Interviewer: An exposed protein strand offers backbone hydrogen bonds, but water competes for them, and a partner must also suit the greasy and polar side chains nearby. That is the problem at this site on pectate lyase from Campylobacter concisus.

The target sequence is: MLIGSRDSDGSSETRTITVAHNIFDNCAQRLPMARNAKVHVYNNFYDSKDGFYDQKYAIGVRFGSLVYAQNNYFTNGVKISYKCNKGTIFESGNIDLSKKGSVCEKLDKPPFEPPYKFKLTLASNVQNEVNKNAGTGKLAVIK

The starting 84-residue minibinder is: GKYRFIGSIYAVLTKDGKDKEIDRSFSAPRDDNRVIAKETVEVDGASVTVEVEVDEDGDLVVEFTLSDKDASLTVFGSLSMKKS

The two are predicted to dock like this:
Amino acid sequence: MLIGSRDSDGSSETRTITVAHNIFDNCAQRLPMARNAKVHVYNNFYDSKDGFYDQKYAIGVRFGSLVYAQNNYFTNGVKISYKCNKGTIFESGNIDLSKKGSVCEKLDKPPFEPPYKFKLTLASNVQNEVNKNAGTGKLAVIK
Amino acid sequence: GKYRFIGSIYAVLTKDGKDKEIDRSFSAPRDDNRVIAKETVEVDGASVTVEVEVDEDGDLVVEFTLSDKDASLTVFGSLSMKKS
């Protein structure tokens, strides 16, 4: 999942994208990969079965990105939870059981305030919540 | 055996309190090597395009391109690779 503009766009504009309540199962990388954007990533479930294929990383934090990651769950099937190249990240409330964890320099505070109201589920409960509500149309009325 | 990508994407583009949604499911062989879905929605002068591709390396690529800095996008989805 690529989010933001390509490096060739040269944009200094900030875009806000939210990636929430997703299941990523046996996906190699880019879950999401952010560039030139403000990305709020919360309450996602990341899994990959060992020996299925070469899993690389979950969240990519690239050029011009500001990533705010909250209350995600990374199983021990995940290789790298966060991989950074010229982007910045703040995380809180995550359960990270990935093999290598994060390879990022992390901020001490959120890099932006999400411009909307949202509810966080404890990371320990994320698997149950996303299995009930993931997919087409089930989360259309979160309110 | 062979592998297949299965996914669903529900995305909401919001501008000035107005919403427009993308609701898309897809299934494709890992060796499909093509764009399998593309959709653009627009609300209040803002647009987002989603493009779903299985590339030549057998990776699933889902790209969102958002045109407006004052718009927001929320993505709820399920992406999986399964043995077919």
């Amino acid at each position: 999942m690529l989010i933001g503009s390509r490096d060739s766009d040269g944009s200094s504009e900030t875009r806000t994208i939210t990636v929430a309540h997703n299941i990523f199962d046996n996906c190699a990388q880019r879950l999401p990969m952010a560039r030139n954007a403000k990305v709020h990533v919360y309450n996602n479930f990341y899994d990959s079965k060992d020996g299925f294929y070469d899993q690389k990383y979950a969240i990519g934090v690239r050029f011009g990105s500001l990533v705010y990651a909250q209350n995600n769950y990374f199983t021990n099937g995940v290789k790298i939870s966060y991989k950074c190249n010229k982007g910045t990240i703040f995380e809180s409330g995550n359960i990270d059981l990935s093999k290598k964890g994060s390879v990022c320099e992390k901020l001490d505070k959120p890099p932006f305030e999400p411009p909307y109201k949202f509810k966080l589920t404890l990371a320990s409960n994320v698997q149950n919540e996303v299995n009930k509500n993931a997919g087409t149309g089930k989360l259309a009325v979160i309110k | 055996g062979k592998y297949r990508f299965i996914g669903s994407i529900y995305a909401v583009l919001t501008k000035d309190g107005k919403d427009k949604e993308i609701d898309r499911s897809f299934s494709a062989p890992r060796d499909d090597n093509r764009v399998i879905a593309k959709e653009t929605v627009e609300v209040d002068g803002a647009s987002v395009t989603v493009e779903v591709e299985v590339d030549e390396d057998g990776d699933l690529v889902v790209e969102f391109t958002l045109s407006d800095k004052d718009a927001s996008l929320t993505v709820f989805g399920s992406l999986s690779m399964k043995k077919s």

How do they meet?

Designer: Every structure and effect on binding here comes from prediction, not laboratory measurement. The binder's sixth strand runs along the target from T16 to D25, while its fifth lies against target M1 and L2. Each candidate changes the binder and is compared with the working design, the best one so far.

Interviewer: Do E63→N and S78→E hurt predicted binding?

Designer: Yes, they hurt, so neither stays. In the fifth strand, the shorter N63 largely loses the packing E63 has on target L2. In the sixth, E78 gains packing on target I23. The loss may outweigh the gain, but the pair leaves the cause open.

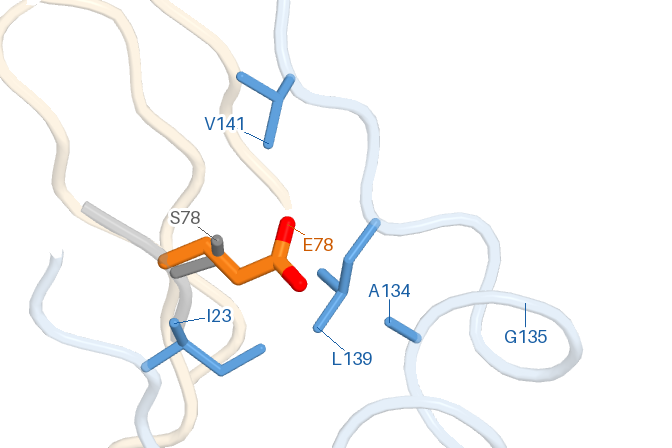
S78→E near target I23 and A134, with the old side chain gray, the new one orange and target residues blue. The close-ups each come from a single predicted structure, whose polar contacts are dashed; the text follows the consensus of the predictions, so the two can differ.

Interviewer: Would L73→K with F76→L be expected to mature affinity?

Designer: No, predicted affinity erodes sharply, and we keep the starting design. Both sit in the sixth strand, where L73 rests on target I17 and F76 on target A20, H21, L139 and I142. The candidate has no reliable modelled placement, so its contacts cannot explain the loss.

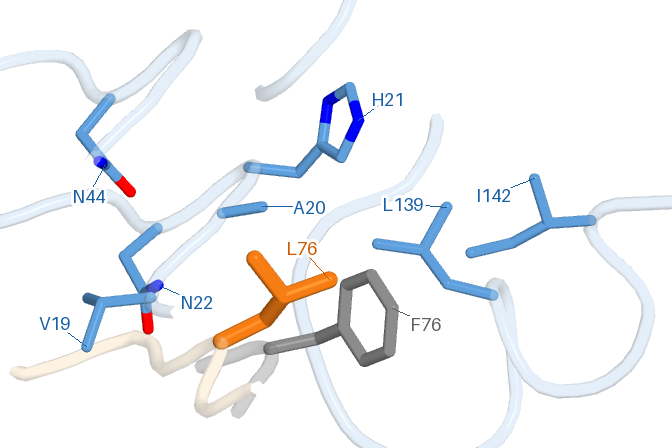
F76→L, overlaid on the earlier design's pose, near target A20, H21, L139 and I142.

Interviewer: Is the candidate with S8→D and F76→I a stronger or weaker binder?

Designer: Neither; it is predicted to be about on par, and is not adopted. Position 8, in the first strand, only grazes target G135 either way. I76 keeps target H21 and I142 but loses A20 and L139, which suggests the aromatic ring is dispensable.

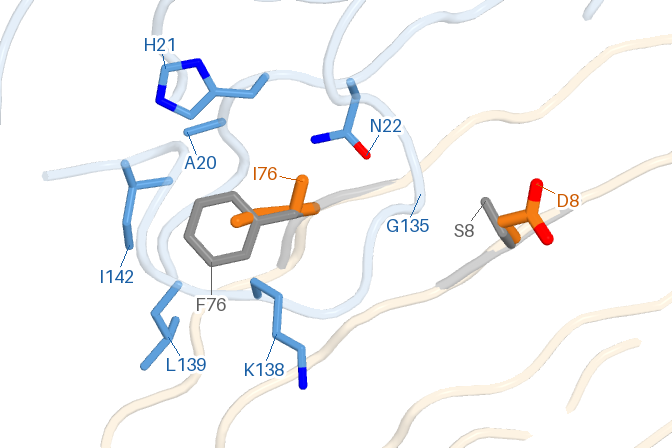
F76→I and S8→D near target H21, G135, L139 and I142.

Interviewer: Are V62→T and G77→S a downgrade?

Designer: No, a predicted upgrade, and this becomes the working design. T62 gives up packing on target M1 but keeps its backbone bond to target L2. S77 retains glycine's backbone bonds to target N22 and I23, and its small hydroxyl adds a hydrogen bond to N22. That plausibly helps, though its share cannot be separated.

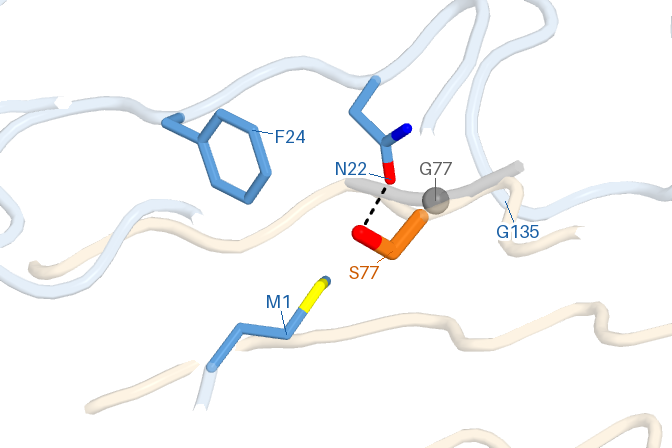
G77→S near target M1, N22 and F24.

Interviewer: Is binding gained or reduced with Y3→F and S80→A?

Designer: Greatly reduced in the prediction, so both are dropped. F3, in the first strand, packs on target F52, where Y3 now has no stable contact. But A80 lacks the hydroxyl that bonds to target D25, and binder K69 loses backbone bonds to target T14 and R15. Those losses may matter more.

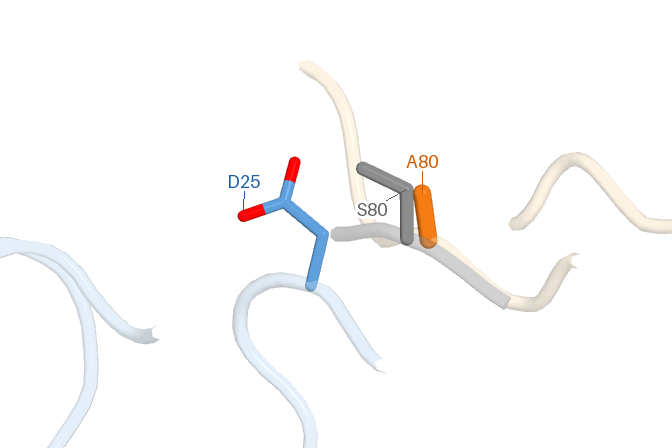
S80→A beside target D25.

Interviewer: Do F76→T and S77→V hurt?

Designer: Yes, predicted binding suffers badly, and the working design stands. Threonine is much smaller than the ring lying on target A20, H21 and L139, and valine cannot make serine's side-chain bond to target N22. With no dependable pose, these remain chemical guesses.

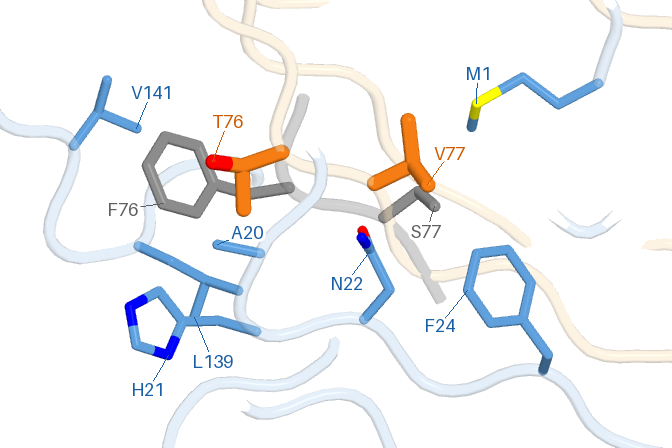
S77→V and F76→T near target A20, H21, N22 and L139.

Interviewer: Would F64→N with S78→R count as affinity maturation?

Designer: No, computed affinity erodes, and we pass on it. R78 adds target I23 to serine's contact with A134. However, N64 loses both the packing on target M1 and the backbone bond to target L2, probably loosening the fifth strand's hold.

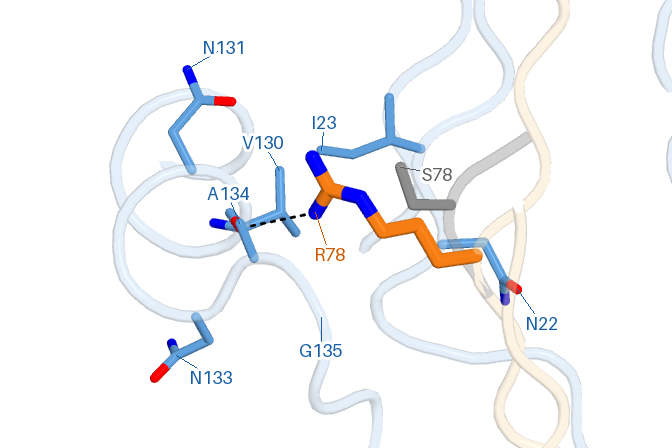
S78→R near target I23, V130 and A134.

Interviewer: With E63→L and F76→M, is the binder stronger or weaker?

Designer: Stronger, as predicted, and both carry forward. L63 offers target L2 a fully hydrophobic partner, while flexible M76 keeps target H21 and L139 but lets go of A20 and A140. Elsewhere, binder D55 forms a salt bridge with target R30, and binder D59 a hydrogen bond with target Q29. The gain may be partly indirect.

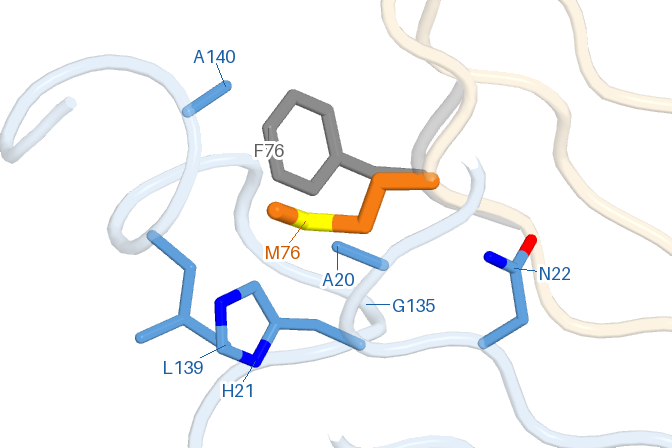
F76→M near target A20, H21 and L139.

Interviewer: Should V61→D, L63→E and S78→R together be considered a downgrade?

Designer: No, they are a predicted upgrade and enter the working design. D61 trades packing on target L2 for a salt bridge with target R30, and the restored E63 still packs on L2. R78 lies on target I23 and reaches the backbone of target H21 and V130, though binder D59 loses its bond to target Q29. Arginine's success here suggests that F64→N was the earlier trouble.

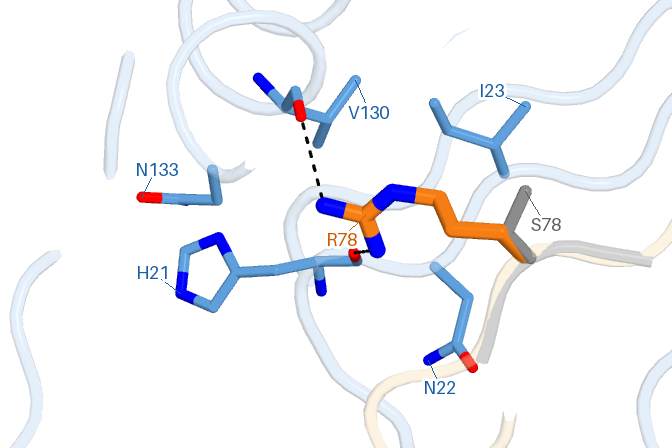
S78→R near target H21, I23 and V130.

Interviewer: Do L66→T and K69→M gain or reduce binding?

Designer: They reduce predicted binding and are discarded. The shorter T66, in the fifth strand, scarcely reaches target R15, which leucine packs against. In the following loop, M69 loses the backbone hydrogen bond to target T14. Either could loosen this end of the interface.

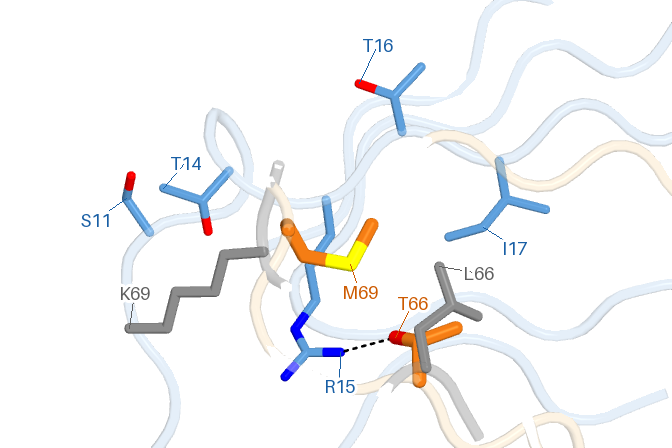
K69→M and L66→T near target T14 and R15.

Interviewer: Is there any harm in D57→N with L73→M?

Designer: Yes, modelled binding weakens, so neither is kept. N57 removes a loop's negative charge and its faint contact with target K56. M73 still packs on target I17 and bonds to the backbone of target T18, but loses the bond to T16. Both losses are plausible causes.

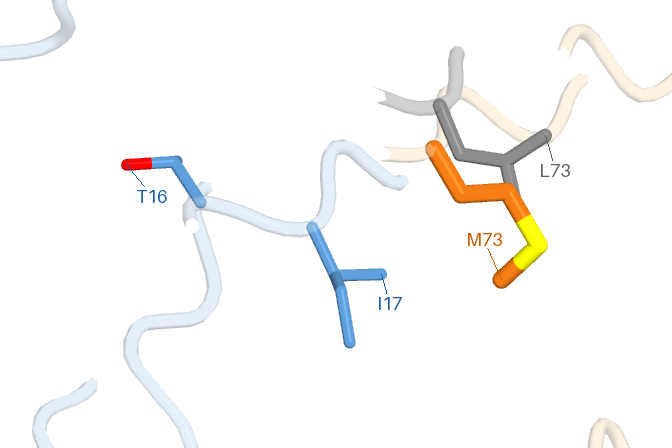
L73→M beside target T16 and I17.

Interviewer: Might V75→N, L79→I and S80→K mature affinity?

Designer: No, predicted affinity falls steeply, and all are rejected. In the working design, these sixth-strand residues meet target M1, F24 and D25, respectively. Lysine might seem a natural partner for aspartate, but the candidate has no trustworthy pose, so no contact explains the result.

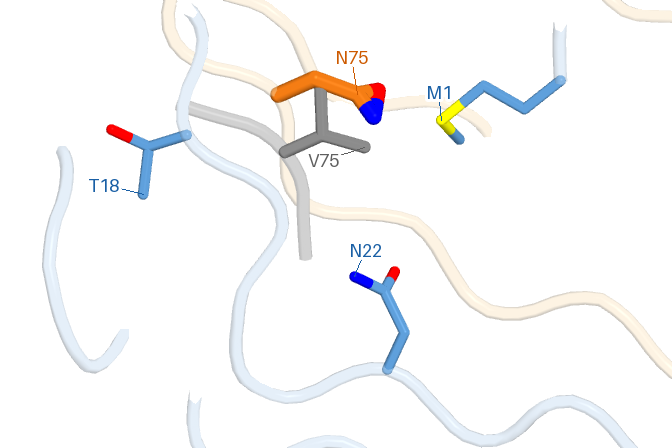
V75→N near target M1, T18 and N22.

Interviewer: Do K69→P and M76→N make a stronger or weaker binder?

Designer: A stronger one by prediction, and we adopt both. P69 loses the backbone bond to target T14. N76 replaces packing on target H21 with hydrogen bonds to the backbone of target A20, H21, G135 and G137. Its amide can both donate and accept, which seems to suit this spot. Binder S8 and Y10 also settle against target G135 and T136, and binder R78 bonds to the backbone of target N131.

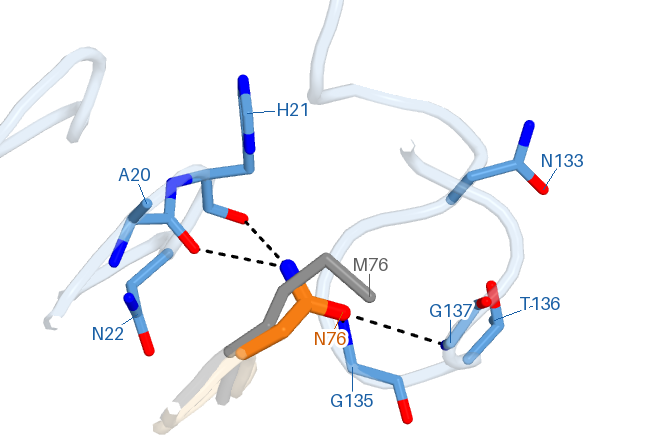
M76→N among target A20, H21, G135 and G137.

Interviewer: Is the candidate with L73→F and L79→I a downgrade?

Designer: Yes, a large predicted downgrade, so both leucines stay. F73 keeps its backbone bond to target T18 but no longer packs on I17, perhaps because the ring fits poorly. I79 keeps leucine's backbone bonds and packing on target F24, and adds target C27. The contacts point toward position 73, yet both candidates containing I79 fare badly.

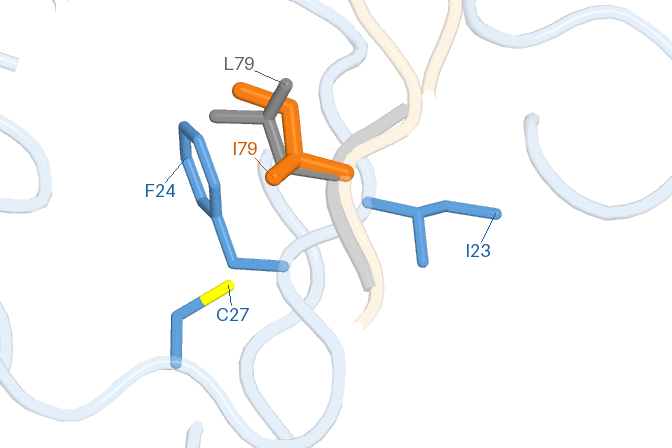
L79→I near target I23, F24 and C27.

Interviewer: Is binding gained or reduced by I9→N and S80→Y?

Designer: Heavily reduced in the prediction, and neither survives. N9, in the first strand, loses a slight contact with target G135. Y80 adds packing on target I23 alongside D25, but binder N76 loses its bonds to target H21 and G137, and binder S8 its packing on G135. Either change might disturb that arrangement.

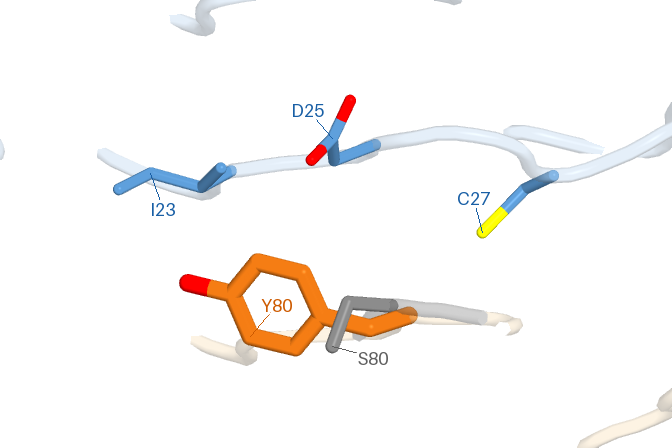
S80→Y near target I23, D25 and C27.

Interviewer: Do E63→P and L73→K hurt binding?

Designer: Yes, severely, by prediction, so the working design stays. P63 still packs on target L2 but loses the salt bridge E63 now makes with target R6. Proline also lacks the backbone NH that strands use for pairing. K73 keeps leucine's contacts with target I17 and T18, so those explain little, although both candidates with this lysine do far worse.

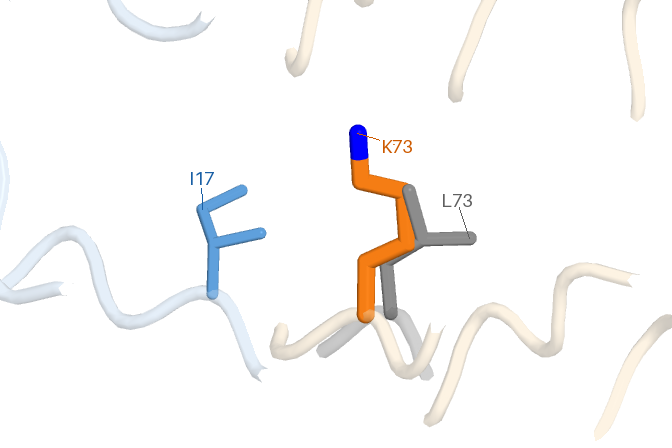
L73→K beside target I17.

Interviewer: Which design is best overall?

Designer: The one carrying V61→D, V62→T, K69→P, F76→N, G77→S and S78→R. It is predicted to bind far better than the start, with a confidently modelled interface.

Its sequence is: GKYRFIGSIYAVLTKDGKDKEIDRSFSAPRDDNRVIAKETVEVDGASVTVEVEVDEDGDLDTEFTLSDPDASLTVNSRLSMKKS

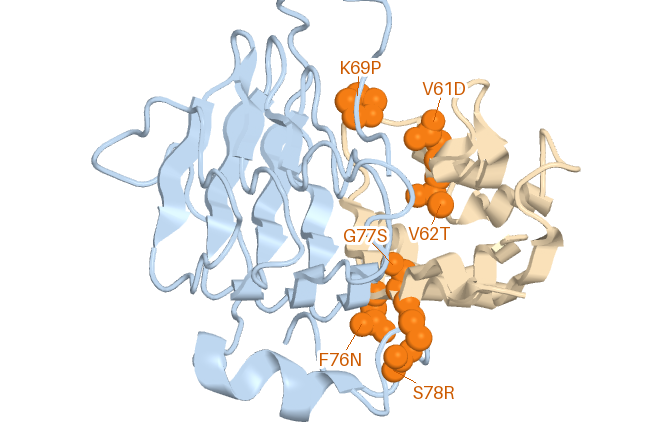
The final complex, with the target pale blue, the binder pale orange and side chains that differ from the start as orange spheres.

Interviewer: What does this target want from a binder?

Designer: The predictions favor backbone pairing along target T18 to D25 and at target L2, supported by hydrophobic side chains: binder F64 and V75 on target M1, L66 on R15, L73 on I17, and L79 on F24.

They also favor well-placed polar groups: an amide at binder 76 to link target backbone segments, a small hydroxyl at 77 for target N22, and arginine at 78 to lie across target I23 and reach the backbone beyond. Acids at binder 61 and 63 complement target R30 and R6, though leucine also serves at 63.

They argue against replacing binder L73, L79 or S80, putting asparagine at 64, or introducing proline at 63. Since every candidate combines changes, these preferences are inferences rather than isolated effects.